# Designing a minibinder for a Thioclava HPt domain-containing protein

Target sequence: MVNVQTENHGVNLVIAQIRRDFVASLLQRSLTLEALKLAAAAAQDKDQAVFEIGAMAHKIAGVAGTLGFDRLSEISLALDTLIGPAGGGNHATTESWTKVQDLVETLLDEMEALMDQADS

Starting binder sequence: DSFFERSLRRIIKLFKRLFKLAKKRGIDSEDLERLEEVLEELEEELEDEFKDDDDEAAREIFIRFRERLRDAIEEIFAAQ

In silico complex, binder last:
């Protein structure tokens, strides 16, 4: 008899801890993202800052989706797609800074909401 | 709200979270008090002088406080 219920319970406890650690990591990610957003807005290496924003969005989208943070994953994926559309072959271009800026703000708002929930 | 004002207000909130976490860990209160004073000055400047239509003034405030906040954080983490 395979002990499936015990294995599923242990996996759920590990996933719950990974989810808590991920939310805790959002503080540093938010500080980094604010710095990149402001660097891009001040015209200091805008292309590099936008590239790094896209790289962060790509990583967040994958992890958040796996861990069940669906809204965070959705926002991150939209930002990742806007900056570096898959299949387009040109990951260095951004169509519009205004659209990137709006999505970055939405992403920061959701990260803040998750951190606020964890603090309560 | 201008772009820089909104970003500065979020940065303040993020540093207040870092400050709360550092207190729970028993990190040196002198460095934390210095950071808190910088954040209070930033908040007062945003309330008193920051008006909507002046993004250049907001950008200049960000540049001044970004360096001070970075220096304070480096001192705190160097003391770890």
């Amino acid at each position: 008899m395979v002990n499936v219920q015990t294995e599923n319970h242990g996996v759920n406890l590990v996933i719950a801890q990974i989810r808590r650690d991920f939310v805790a990591s959002l503080l540093q990610r938010s500080l980094t993202l604010e710095a990149l957003k402001l660097a891009a807005a001040a015209a200091q290496d805008k292309d590099q800052a936008v590239f790094e924003i896209g790289a962060m969005a790509h990583k967040i989208a994958g992890v958040a989706g796996t861990l069940g943070f669906d809204r965070l994953s959705e926002i991150s994926l939209a930002l990742d797609t806007l900056i570096g559309p898959a299949g387009g072959g040109n990951h260095a271009t951004t169509e519009s800074w205004t659209k990137v800026q709006d999505l970055v703000e939405t992403l920061l708002d959701e990260m803040e909401a998750l951190m606020d929930q964890a603090d309560s | 709200d201008s772009f820089f004002e909104r970003s500065l207000r979020r940065i303040i909130k993020l540093f207040k979270r870092l400050f709360k976490l550092a207190k729970k860990r028993g990190i040196d209160s002198e460095d934390l008090e210095r950071l808190e004073e910088v954040l209070e000055e930033l908040e007062e400047e945003l309330e008193d002088e920051f008006k909507d239509d002046d993004d250049e003034a907001a950008r200049e405030i960000f540049i001044r406080f970004r360096e001070r906040l970075r220096d304070a954080i480096e001192e705190i983490f160097a003391a770890q």

All structures here are computer models, and the binding outcomes drawn from them are predictions, not measurements.

## Helix 3 of the binder

Problem: The starting design is the first parent, meaning the best design so far. What does L69M, in binder helix 3, do to it?

Solution: L69M is expected to help. Binder L69 has no lasting contact with the target, whereas M69 rests against target A35. Binder L18 also gains target L31, though binder F4 loses target L38. Methionine's longer, flexible side chain probably reaches nonpolar surface that leucine cannot. This variant becomes the parent.

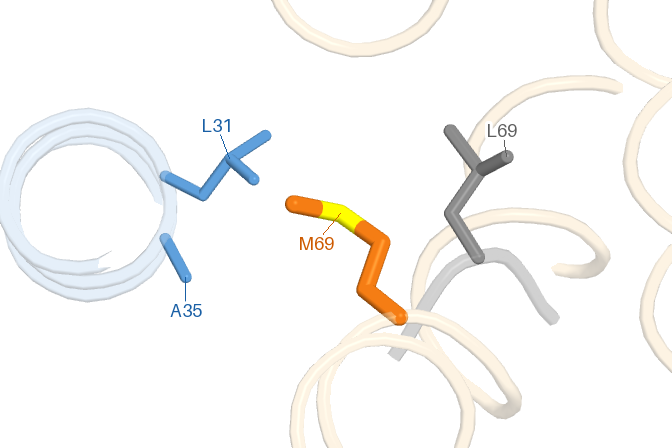
L69M near target L31 and A35, with the old side chain in gray, the new one in orange and target residues in blue. Each close-up shows one of several predicted models, with close polar atoms joined by dashes; some don't hold up in repeat predictions, and the text doesn't count them.

Problem: How does F77K, near the end of helix 3, compare?

Solution: F77K ranks worse. The ring of F77 lies against target L27 and Q28, but the lysine settles on neither. Binder L18 and I73 also lose target L31. Gains elsewhere, binder F4 on target L38 and a hydrogen bond from binder S7 to target E34, do not compensate. A charged side chain seems a poor substitute for nonpolar cover here, and F77 stays.

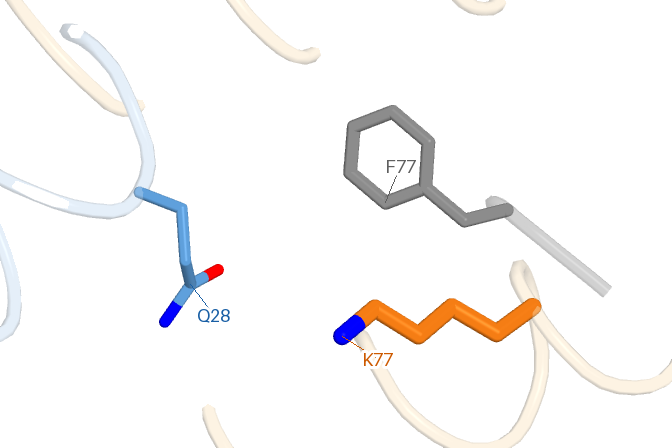
F77K beside target Q28.

## The face formed by helices 1 and 3

Problem: What happens when L14K and F15I in helix 1 are combined with I73S and F77G in helix 3?

Solution: The combination is predicted to be severely damaging and is dropped. In the parent, binder L14 touches target S30 and L31, F15 touches L31, I73 touches Q28 and L31, and F77 touches L27 and Q28. The variant cannot be placed reliably on the target, so its contacts are unknown. Shrinking this nonpolar cluster while adding a charge is a plausible cause, but no single mutation can be blamed.

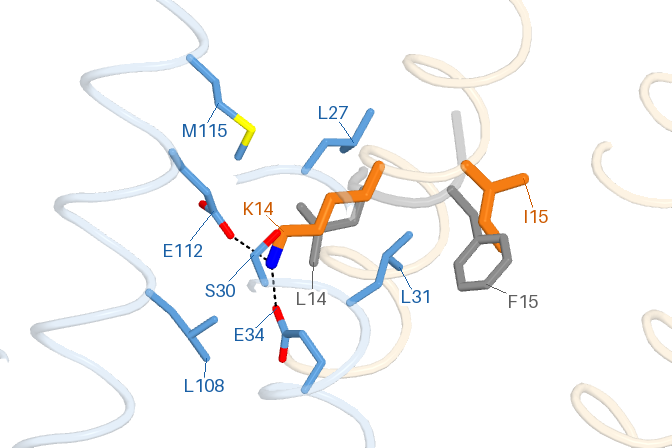
L14K and F15I among target L27, S30, L31 and E34.

Problem: How do F3Y, R10E and F15Y, all in helix 1, fare together?

Solution: They rank far worse, and the parent stands. Binder F3 normally meets target K37, A41 and Q101, and F15 meets target L31. Binder R10 lies against target L108 and forms salt bridges with target E34, E105, D109 and E112. The variant has no trustworthy binding geometry. Glutamate would probably be repelled by that acidic cluster, although the tyrosines' added hydroxyls may also matter.

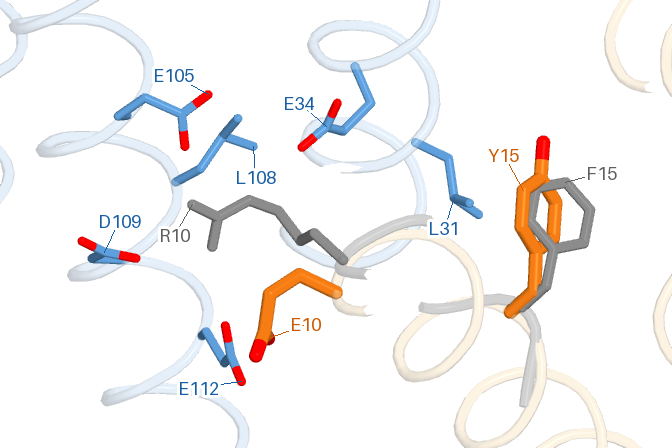
R10E and F15Y laid onto the parent's pose, with target L31, E34, E105, D109 and E112.

Problem: What follows from I11L and L14M in helix 1, with R66Y in helix 3?

Solution: This set is predicted to be advantageous and is carried forward. Binder M14 keeps leucine's contacts with target S30 and L31 and adds L27. Where binder R66 only grazes target Q44, Y66 lies across target L31 and A35. Binder position 11 gives up target E34 and merely brushes L31.

Elsewhere, binder F4 regains target L38, R6 pairs with target E105, and S7 hydrogen-bonds to target E34, while binder F15, R17 and L18 shed contacts with the target's leucines. Better nonpolar coverage from M14 and Y66 may explain the gain, but neither is tested alone.

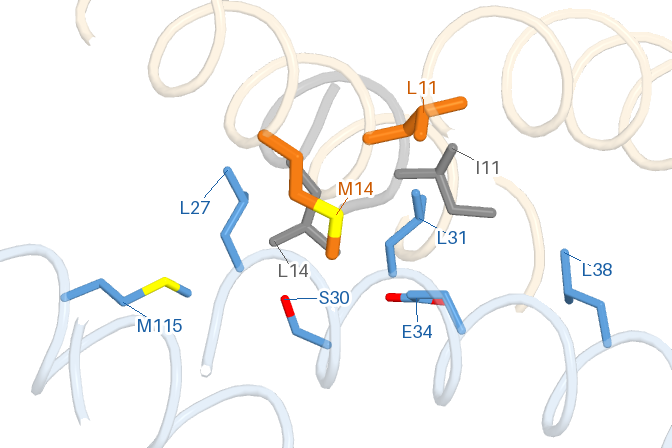
L14M and I11L with target L27, S30, L31 and E34.

## Along helix 1

Problem: Does F3I, at the start of helix 1, make a difference?

Solution: F3I is predicted to be tolerated, ranking about level with the parent, which keeps its place. Isoleucine retains phenylalanine's contacts with target K37, L38 and Q101 and loses A41. An aromatic ring appears unnecessary here.

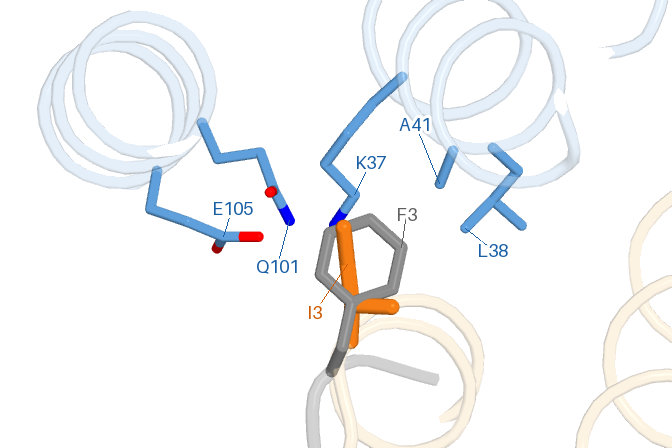
F3I beside target K37, L38, A41 and Q101.

Problem: What is the effect of L21I, farther along helix 1?

Solution: The variant ranks better and becomes the parent. Binder L21 stays clear of the target, and I21 only skims target L27, while binder F3 loses target Q101. These small shifts do not explain the improvement.

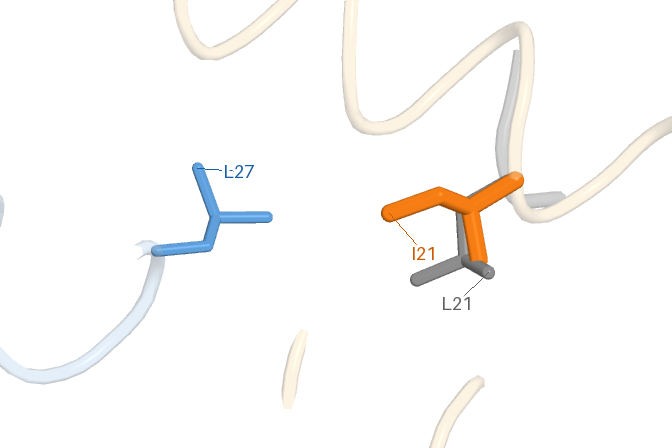
L21I near target L27.

Problem: How does the design respond to F3V, R10M and M14F in helix 1, plus Y66V in helix 3?

Solution: These mutations are expected to hurt badly and are not kept. The model no longer finds a dependable placement for the binder. Methionine cannot make R10's salt bridges, and phenylalanine may be too rigid for M14's place against target L27, S30 and L31. The valines offer less surface than F3 presents to target K37, L38 and A41, or Y66 to target L31 and A35. Any of these could contribute.

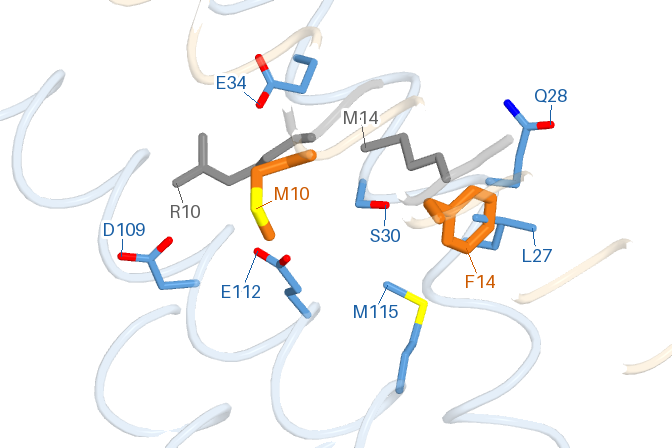
R10M and M14F laid onto the parent's pose, with target L27, S30, E34, D109 and E112.

Problem: What about R6A, S7N and R17H in helix 1, with F77I in helix 3?

Solution: This variant ranks far below the parent and is set aside. In the parent, binder R6 pairs with target E105 and D109, and S7 hydrogen-bonds to target E34 and K37. Binder R17 rests on target M115 and pairs with D116 and D119, while F77 by now only grazes target A24. How the variant would sit is unresolved. Alanine and the shorter, mostly neutral histidine are unlikely to replace the arginines' charge pairing, though the causes cannot be separated.

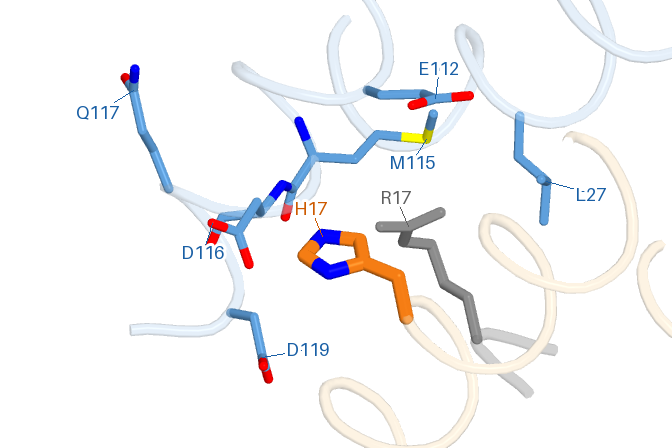
R17H near target M115, D116 and D119.

Problem: What happens when F3I returns alongside K13R and K20R, also in helix 1?

Solution: Together they are expected to help, giving a new parent. Binder R20 forms a salt bridge with target D119, where K20 has no steady partner. Binder R13 keeps lysine's packing and salt bridge with target E112 but loses the bridge to D116. Binder I3 holds target K37 and A41, trading L38 for Q101. Since F3I alone is neutral in an earlier parent, the new salt bridge is a reasonable, though unproven, explanation.

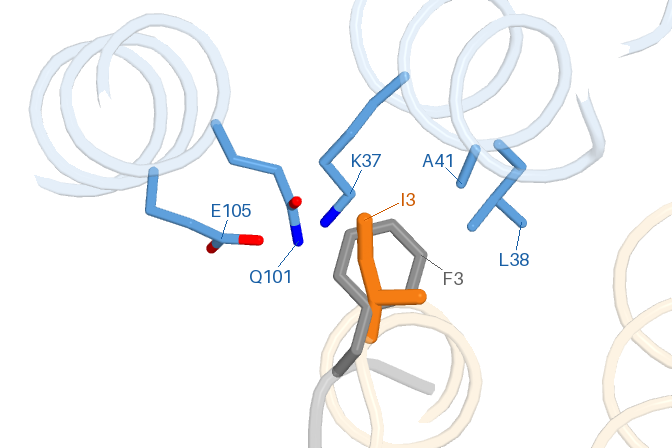
F3I with target K37, L38, A41 and Q101.

## Helix 2 and the far end of helix 1

Problem: How does L39A, in binder helix 2, affect the ranking?

Solution: L39A leaves it essentially unchanged and is not adopted. Neither leucine nor alanine engages the target here, which probably explains the indifference. Binder I3 loses target Q101 at no evident cost.

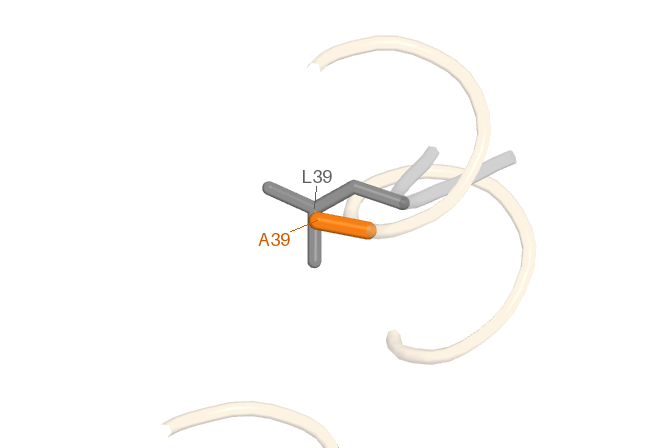
L39A, with no target residue close enough to be drawn.

Problem: What does R20Y do near the end of helix 1?

Solution: R20Y is predicted to be damaging, so arginine stays. Tyrosine still touches target D119 but cannot form R20's salt bridge. This single mutation suggests that charge pairing with the aspartate is worth more than contact alone.

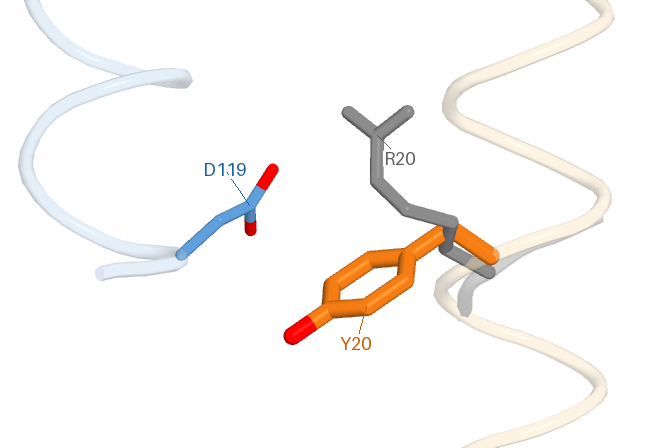
R20Y beside target D119.

Problem: How do R20A and K24R in helix 1 combine with F62Y in helix 3?

Solution: The variant ranks much worse and is discarded. Binder A20 loses the salt bridge to target D119, but R24 takes it up, where K24 makes no lasting contact. Binder F62 spans target E34, A35 and L38, whereas Y62 keeps only L38. Binder R59 also loses target A42, and M69 loses target L27 and L31. The added hydroxyl may unsettle helix 3, or the relocated bridge may be a poor replacement.

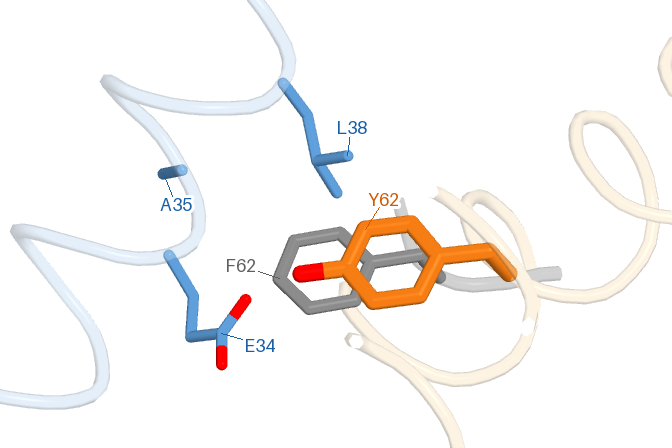
F62Y with target E34, A35 and L38.

Problem: What results from F4Y, R17E and K24N in helix 1, with F62L in helix 3?

Solution: This group is expected to hurt greatly, and the parent remains. Binder R17 packs against target M115, hydrogen-bonds to its backbone, and pairs with target D116 and D119. E17 loses all of this and brings a negative charge close to D119. Binder L62 keeps target L38 but loses E34 and A35, and binder I3 loses target A41.

Binder Y4 preserves the contact with target L38, and position 24 stays unengaged. Binder Y66 gains target T32 and I73 gains target L31, without rescuing the variant. Charge repulsion and reduced coverage at position 62 are the likeliest causes.

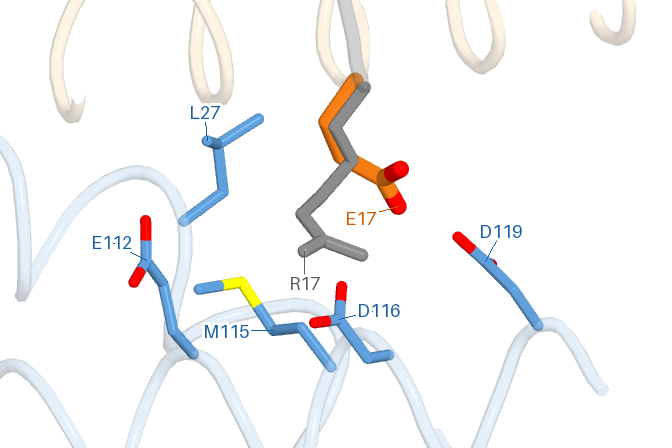
R17E near target M115, D116 and D119.

## Positions around the binding face

Problem: What is the effect of I27V in a binder loop, L46I in helix 2, and I63A and E74N in helix 3?

Solution: The variant ranks better and becomes the parent. None of the original residues holds on to the target, and of the replacements only N74 brushes it, at Q28. Binder I3 loses target Q101. The contacts do not account for the gain, although removing a negative charge near an acidic target could play a part.

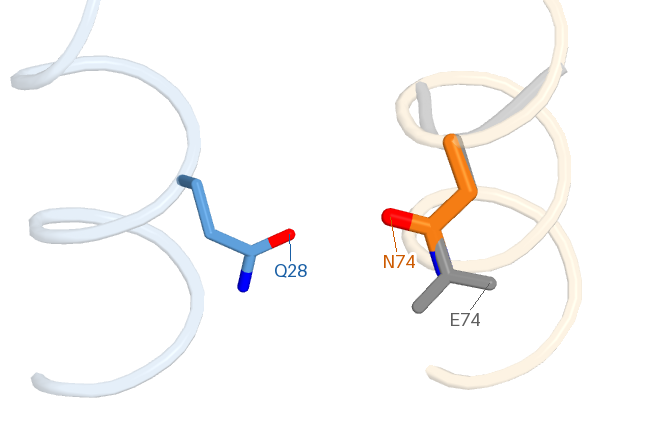
E74N near target Q28.

Problem: Does K51A, in helix 2, change the outlook?

Solution: K51A is predicted to be tolerated, with no clear gain, and is not carried forward. Both side chains stay away from the target. Binder I3 regains target Q101, a contact that seems to matter little.

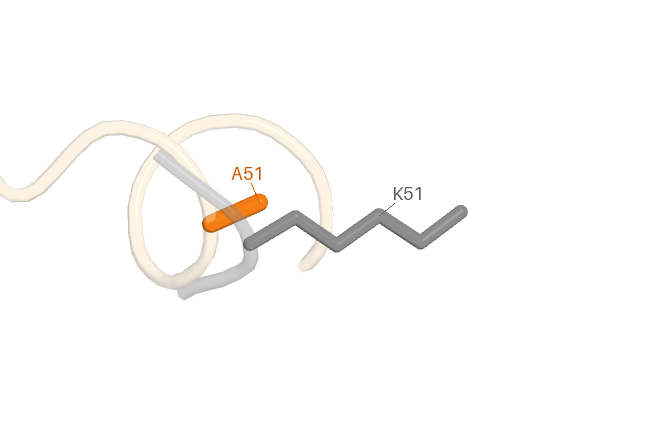
K51A, with no target residue near enough to be shown.

## The complete interface

The best design overall is the variant that adds I27V, L46I, I63A and E74N to the earlier retained mutations. It ranks far better than the start, and its interface is modelled with confidence.

Final binder sequence: DSIFERSLRRLIRMFKRLFRIAKKRGVDSEDLERLEEVLEELEEEIEDEFKDDDDEAAREIFARFYERMRDAINEIFAAQ

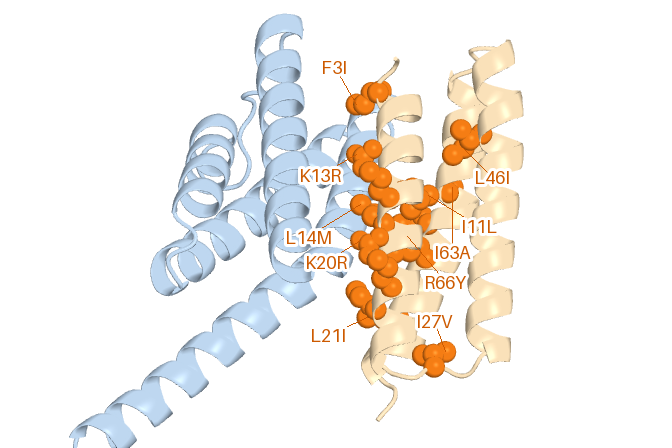
The final complex, with the target in pale blue, the binder in pale orange and side chains that differ from the start as orange spheres.

The predictions favor nonpolar cover over target L27, L31, A35 and L38. Binder M14 and M69 supply flexible side chains, F4, F62 and Y66 supply rings, and L18 and I73 add aliphatic surface. Binder position 3, beside target K37 and A41, accepts phenylalanine or isoleucine, and the small, polar S7 hydrogen-bonds to target E34 and K37.

They also favor long, positive side chains along helix 1, facing the target's acidic residues. Binder R6 pairs with target E105, R10 with E34, E105, D109 and E112, R13 with E112, R17 with D116 and D119, and R20 with D119.

Single mutations argue against lysine at binder position 77 and tyrosine at 20. Evidence from combined mutations is less certain, but it argues against neutralizing or reversing the charges at 6, 10 and 17, replacing F62, or putting small or charged side chains in the nonpolar cluster facing target L27 and L31.